Biochemist: A loop proline, ringed by binder side chains, marks this site on bacteriophage lambda head decoration protein D. The binder is a nanobody, numbered sequentially along its chain rather than by an antibody scheme.

The target sequence is: MTEVYDYTPDYFIAGDEPLRTGLATVAAGQTFERLTPLMLQKDSGGGEDTSLLVVWDGTPGAAVAMSAKAVEALAADTAVPFYKTGCFRTSFVQWPDGVSDTLKQAAFLGSPISVNDEL

The starting nanobody is: EVKLVESGGGLVQPGGSLRLSCAASGFNVIILEMAWYRQTPGKQRDLVADITINGFAIYGDSVKGRFTISRDNTKNTVYLQMNSLKPEDTAVYYCTATWRYYDGPPGLYTSWGQGTQVTVSS

The predicted pose of the binder on its target:
Amino acid sequence: MTEVYDYTPDYFIAGDEPLRTGLATVAAGQTFERLTPLMLQKDSGGGEDTSLLVVWDGTPGAAVAMSAKAVEALAADTAVPFYKTGCFRTSFVQWPDGVSDTLKQAAFLGSPISVNDEL
Amino acid sequence: EVKLVESGGGLVQPGGSLRLSCAASGFNVIILEMAWYRQTPGKQRDLVADITINGFAIYGDSVKGRFTISRDNTKNTVYLQMNSLKPEDTAVYYCTATWRYYDGPPGLYTSWGQGTQVTVSS
Repeated sequence: MTEVYDYTPDYFIAGDEPLRTGLATVAAGQTFERLTPLMLQKDSGGGEDTSLLVVWDGTPGAAVAMSAKAVEALAADTAVPFYKTGCFRTSFVQWPDGVSDTLKQAAFLGSPISVNDEL
Repeated sequence: EVKLVESGGGLVQPGGSLRLSCAASGFNVIILEMAWYRQTPGKQRDLVADITINGFAIYGDSVKGRFTISRDNTKNTVYLQMNSLKPEDTAVYYCTATWRYYDGPPGLYTSWGQGTQVTVSS
């Protein structure tokens, strides 16, 4: 994977922790904007994570990546850029509808990503 | 959908304790968080405590150190242990849940209970 540091002014960064990017495979059929929380897709049994990313569904602690690029109606499983680390301003993240402030704080627990409204 | 039933409210003297319970029921749902809010007449509902399905909890500033939220996921029940009660804690306490369908329409939904009265007076 190629790591890239973004040197343009980033209005969505909330702290001084470095942003790191990578490529990961997003499941076919996904549509999302840049700065959307992503999670690992569960297998058909619902218990095992796969290697595919999908939009985060509100499950606390399940968000593991932040989208670095918008995608629309992917025809096949596709490698796309994502942020794997960083501290993001909560207000610029593309949260699913109905997510409480508590769920936003819990989304990325256990990952190298965090969200914050300051700095 | 998710339905919520609160219990455990009542009258108590200052310095006393109460334990509120809220049982959630629903078919084909995952309850991602449950919370307690309280409301006094003429004011907005204030968050008292919130707990996620994985145990992350936050508290309102006025209740930190006195109240403890806990959750039994096998019963889909949230509890609020209220210690060192003060007259200022007098309010209607509402249980709420944020949930989604396990296999159904996408999105997050919010349910509210009907409330239970807590009165703290000497």

Structural biologist: That proline is the target's P60, which meets the binder's CDR1 and CDR2. Nearby, a target helix presents T102, L103, Q105 and A106, while CDR3 reaches the target loops around D57 and G98. All structures here are predicted, and the binding outcomes are computed from them, not measured. Each candidate is compared with the parent sequence, meaning the best design so far.

Biochemist: Quick sanity check on F56Y with I58V: gain, loss, or wash?

Structural biologist: A predicted gain, so both mutations enter the parent sequence. In CDR2, Y56 lies against target T102, Q105, A106 and L109, just as phenylalanine does, and the smaller V58 still touches target T102. Tyrosine keeps the ring and adds a hydroxyl, which may suit this partly polar surface. The unchanged contacts don't explain the gain, though, and neither mutation can be credited alone.

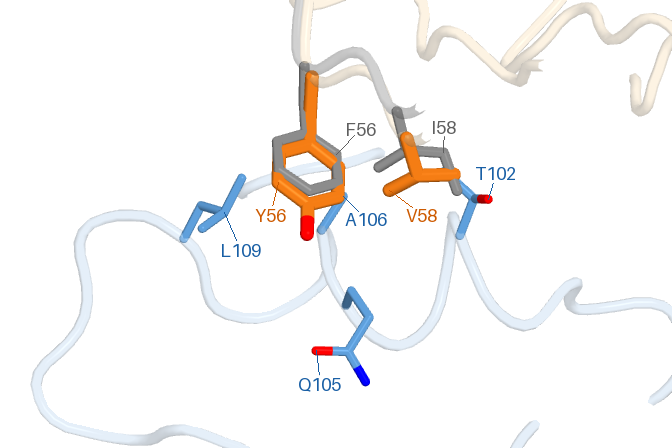
F56Y and I58V beside target T102, Q105, A106 and L109, with old side chains gray, new ones orange and target residues blue. These views use one predicted model apiece and draw its polar contacts as dashes; a bond that most other predictions lack is treated as absent in the text.

Biochemist: If we make L32F and N54F, do we lose affinity?

Structural biologist: Yes, predicted affinity falls steeply. In the parent sequence, L32 of CDR1 rests on target G58 and P60, and N54 of CDR2 meets the same proline. The candidate has no reliable binding pose. Two phenyl rings may crowd that loop, although either alone could be responsible.

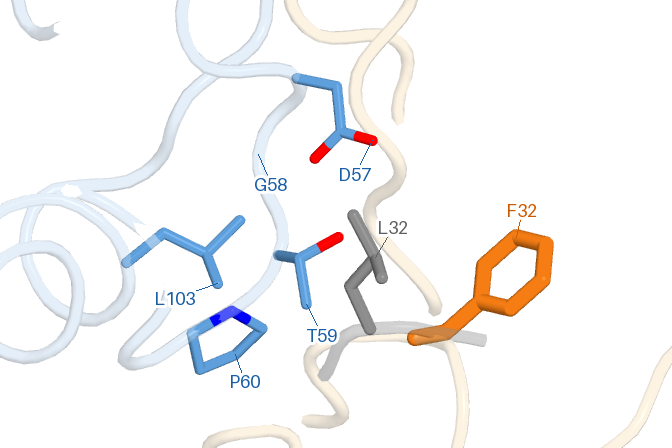
L32F, overlaid on the parent's pose, with target G58, P60 and L103.

Biochemist: Is E33F expected to be affinity-enhancing or affinity-reducing?

Structural biologist: Expected to be strongly reducing. E33, in CDR1, hydrogen-bonds to target S100 and leans on target L103. With phenylalanine, the binder cannot be placed with confidence. A ring could suit leucine, but it is bulky and cannot replace the carboxylate as a partner for serine.

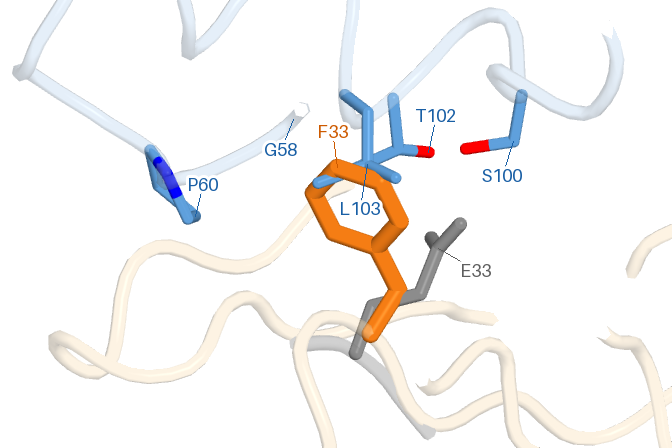
E33F, superimposed on the parent's pose, near target S100, T102 and L103.

Biochemist: I only have budget for variants that improve binding. Does E33M qualify?

Structural biologist: It doesn't; modelled binding goes far down, and no dependable pose emerges. Methionine is flexible, close to glutamate in size and compatible with target L103. That suggests the missing carboxylate and its bond to target S100 matter more than bulk alone.

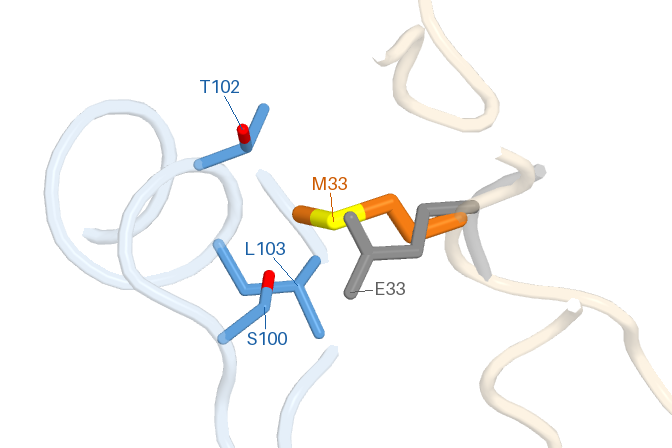
E33M, laid onto the parent's pose, beside target S100, T102 and L103.

Biochemist: True or false: T98R would cost the binder some of its binding to the target.

Structural biologist: True, much of the predicted binding is lost. The binder's T98, in CDR3, sits against target L103, whereas the arginine candidate has no trustworthy placement. A long, charged side chain probably fits poorly where compact threonine meets a hydrophobic helix residue.

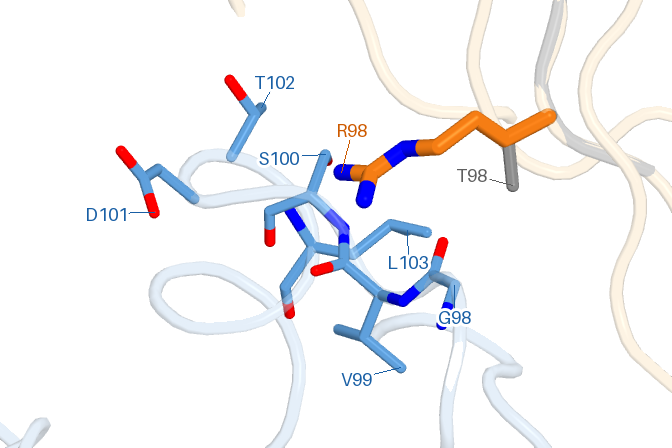
T98R, overlaid on the parent's pose, with the target stretch from G98 to L103.

Biochemist: And Y56N: gain, loss, or wash?

Structural biologist: A large computed loss. The binder's Y56 spans target T102, Q105, A106 and L109, and with asparagine the pose becomes uncertain. Both phenylalanine and tyrosine cover this patch, so I infer that it needs a broad ring, which a small amide cannot supply.

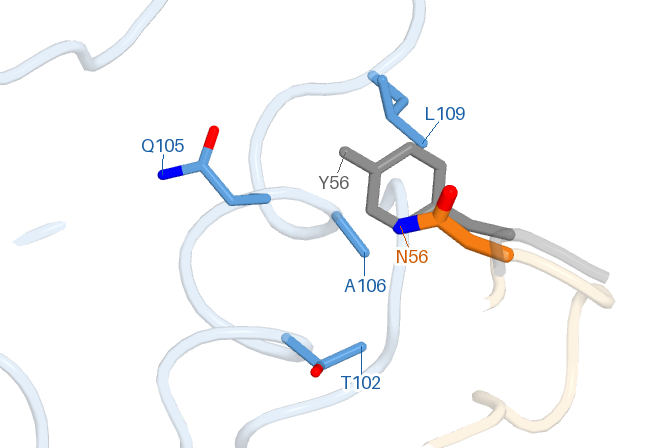
Y56N with target T102, Q105, A106 and L109.

Biochemist: If we make L32K, do we lose affinity?

Structural biologist: Yes, it is predicted to fall sharply. Leucine offers target G58 and P60 a nonpolar surface, and lysine yields no convincing arrangement. Neither of those target residues has a side chain that could offset a charge, so partly burying lysine there would probably be costly.

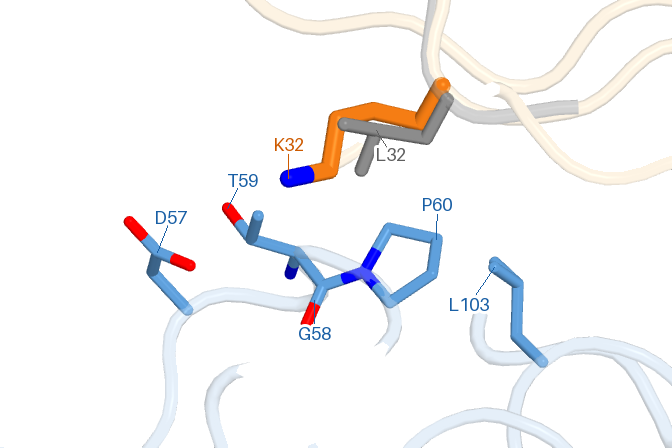
L32K, placed on the parent's pose, near target D57, G58 and P60.

Biochemist: Should we expect L108G to enhance affinity or reduce it?

Structural biologist: Expect a large reduction. L108, in CDR3, nestles against target G98 and V99, and the glycine candidate has no well-defined pose. Removing the side chain takes away hydrophobic packing and may also loosen CDR3. Either could contribute.

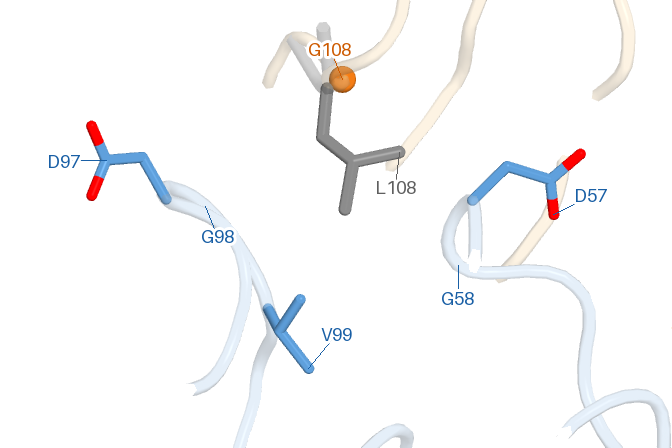
L108G, superimposed on the parent's pose, beside target D97, G98 and V99.

Biochemist: Does R100N earn a place in a budget reserved for better binders?

Structural biologist: It doesn't; predicted binding drops a long way. In CDR3, R100 lies against target D57, forms a salt bridge with it and hydrogen-bonds to target T59. Asparagine only grazes that aspartate, and the binder shifts. It seems to lack both the reach and the positive charge this loop favors.

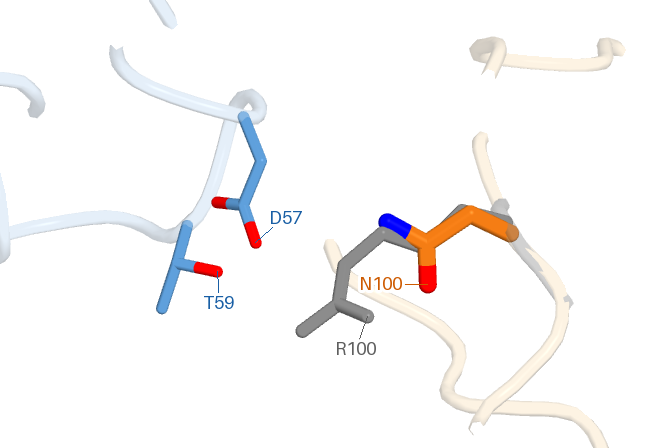
R100N with target D57 and T59.

Biochemist: True or false: E33S with V58N would cost some binding.

Structural biologist: True, and the modelled loss is large. The binder's S33 still touches target L103 but lacks the hydrogen bond to target S100, while its N58 hardly reaches target T102. Binder L32 trades target P60 for L103, and binder T52 picks up target T102. Serine may be too short to stand in for glutamate, but the two mutations' effects can't be separated.

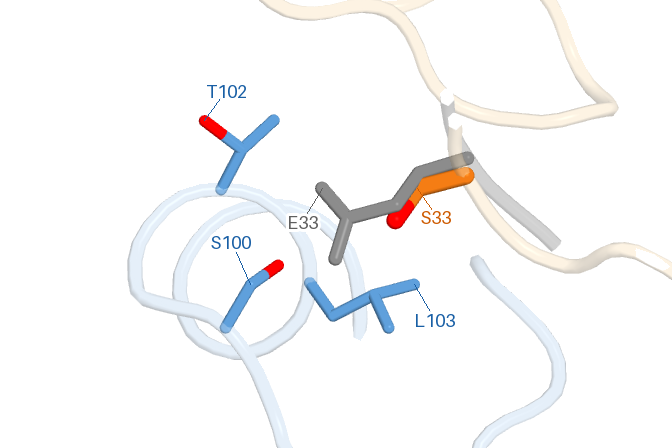
E33S with target S100, T102 and L103.

Biochemist: Quick check on D50I plus L108N: gain, loss, or wash?

Structural biologist: A heavy predicted loss, with no credible pose. D50, in CDR2, touches and hydrogen-bonds to target T102, a bond that isoleucine's side chain cannot make. L108N puts a polar amide where leucine meets target G98 and V99. Both are plausible mismatches, and I can't say which dominates.

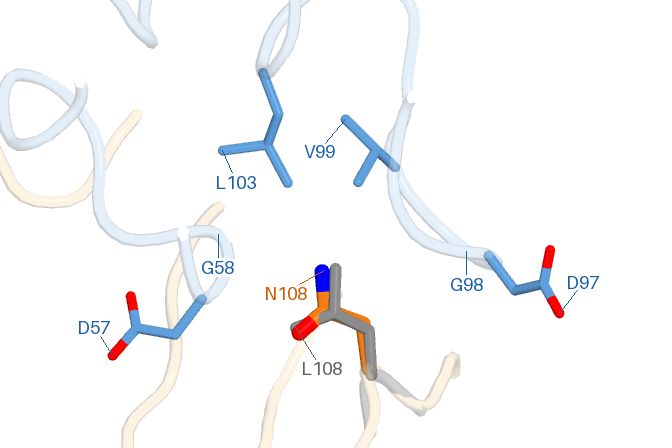
L108N, overlaid on the parent's pose, near target D97, G98 and V99.

Biochemist: Do we give up affinity with E33N?

Structural biologist: Yes, computed affinity falls a great deal, and the binder's placement is unresolved. Asparagine can hydrogen-bond, but it is shorter than glutamate and neutral. Taken with phenylalanine, methionine and serine, it suggests that bonding to target S100 while lying along L103 calls for glutamate's combination of length and charge.

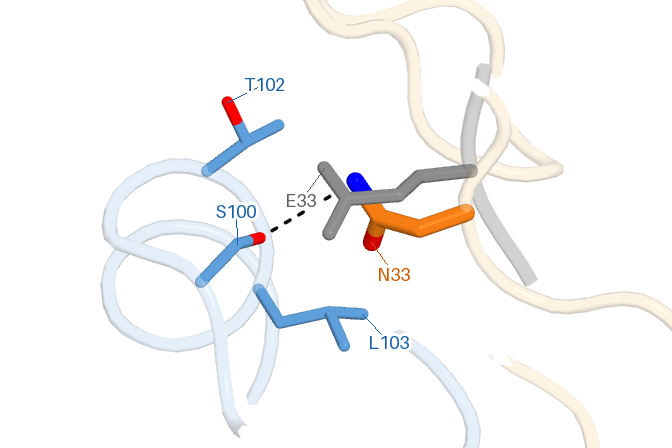
E33N beside target S100, T102 and L103.

Biochemist: Is L32Q with T52W expected to be enhancing or reducing?

Structural biologist: Expected to be greatly reducing. In the parent sequence, L32 and CDR2's T52 both touch target P60; the candidate gives no pose to rely on. Glutamine makes a nonpolar contact polar, and tryptophan may be too large beside the proline. The pair leaves their separate effects open.

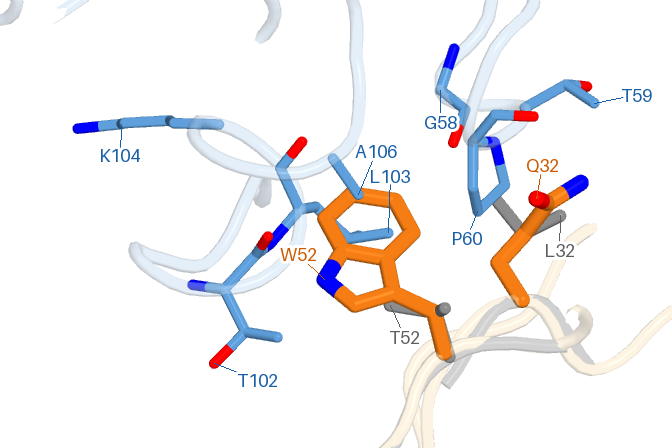
T52W and L32Q, laid onto the parent's pose, with target G58, P60, L103 and A106.

Biochemist: I'm still paying only for improved binding. Does I53T qualify?

Structural biologist: It qualifies; predicted binding goes up, and I53T joins the parent sequence. In CDR2, I53 rests on target P60, whereas threonine only brushes it. Meanwhile, binder L32 gains contact with target L103, and binder T52 with target A106. The smaller, more polar residue may let its neighbors settle closer to the helix, outweighing the direct contact it gives up.

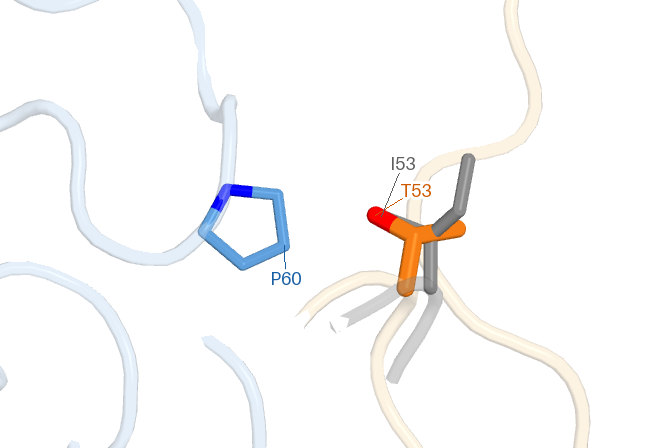
I53T beside target P60.

Biochemist: True or false: N54V would cost the binder some of its hold.

Structural biologist: True, the prediction is a severe loss. The binder's N54 lies against target P60, and valine leaves the pose in doubt. That contact doesn't explain the result, since valine could also pack against proline. Perhaps CDR2 needs a backbone shape that asparagine adopts more readily than a beta-branched residue.

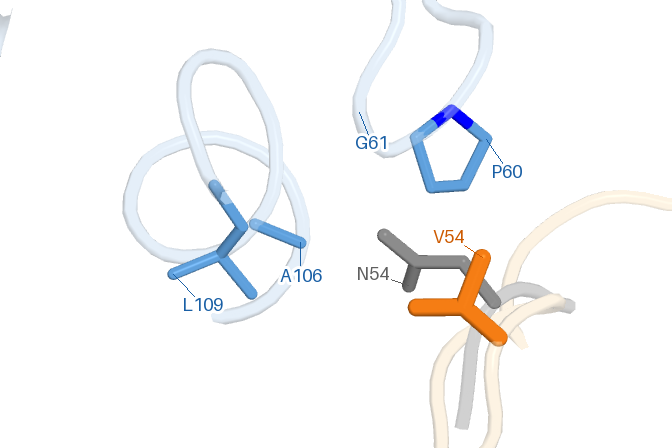
N54V, superimposed on the parent's pose, near target P60, G61, A106 and L109.

Biochemist: V58L together with R100Y: gain, loss, or wash?

Structural biologist: A predicted loss, with the binder in a different pose. Its L58 only skims target R20, instead of meeting T102 as valine does. Its Y100 gives up arginine's bonds to target D57 and T59, hydrogen-bonds to the backbone of target A68 and lies against target K69 and P81. These new contacts apparently don't compensate, though neither mutation can be blamed alone.

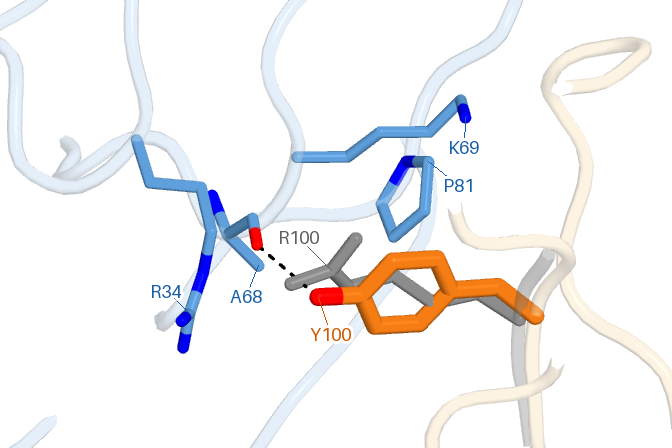
R100Y, with the parent binder laid onto the new pose, beside target R34, A68, K69 and P81.

Biochemist: If we make G107R, do we lose affinity?

Structural biologist: No, we are predicted to gain it, so G107R enters the parent sequence. G107, in CDR3, has no consistent target contact, while arginine lies against target D97 and forms a salt bridge with it. Binder P106 now meets target V55 and P96, and binder R100 swaps its hydrogen bond to target T59 for one to the backbone of target D57. The added charge pair plausibly anchors this stretch of CDR3.

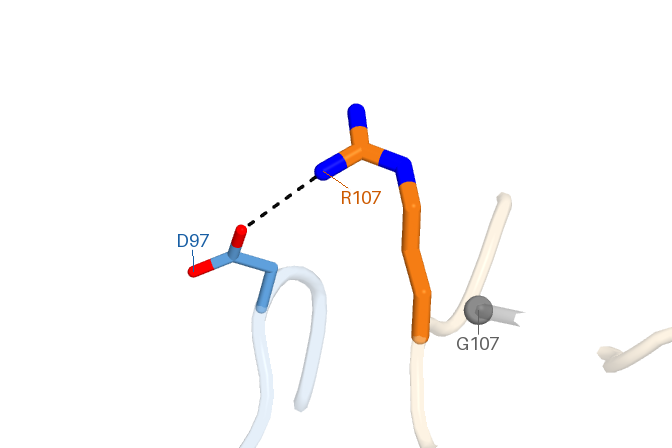
G107R with target D97.

Biochemist: Which candidate ranks best overall?

Structural biologist: The one carrying I53T, F56Y, I58V and G107R. Its predicted binding is far better than the starting nanobody's, although confidence in the modelled interface is only moderate, and whether it really binds is unknown.

Its sequence is: EVKLVESGGGLVQPGGSLRLSCAASGFNVIILEMAWYRQTPGKQRDLVADITTNGYAVYGDSVKGRFTISRDNTKNTVYLQMNSLKPEDTAVYYCTATWRYYDGPPRLYTSWGQGTQVTVSS

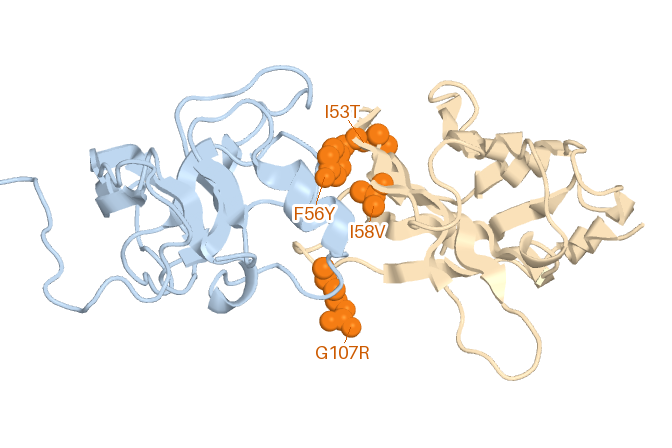
The whole final complex, with the target pale blue, the binder pale orange and the side chains changed by I53T, F56Y, I58V and G107R as orange spheres.

Biochemist: So what does this target want from a binder?

Structural biologist: The predictions favor long, positive side chains facing the target's loop aspartates: binder R100 for D57 and binder R107 for D97. Beside them, the binder's P106 and L108 supply nonpolar packing, with L108 covering target G58, G98 and V99 and making a backbone-to-backbone hydrogen bond with target D97.

Around the helix, they favor binder carboxylates that accept hydrogen bonds, E33 from target S100 and D50 from target T102, although D50 is never varied alone. They also favor an aromatic ring at binder position 56 across the helix, and the binder's compact T98 against target L103. Target P60 is best served by the binder's nonpolar L32 and modestly sized T52 and N54, with threonine preferred over isoleucine at 53. Valine at 58 is compatible, but has no demonstrated benefit of its own.

The predictions argue against adding bulk or charge around the proline, putting valine at binder position 54 or arginine at 98, replacing the binder's E33, or shrinking its Y56, R100 or L108.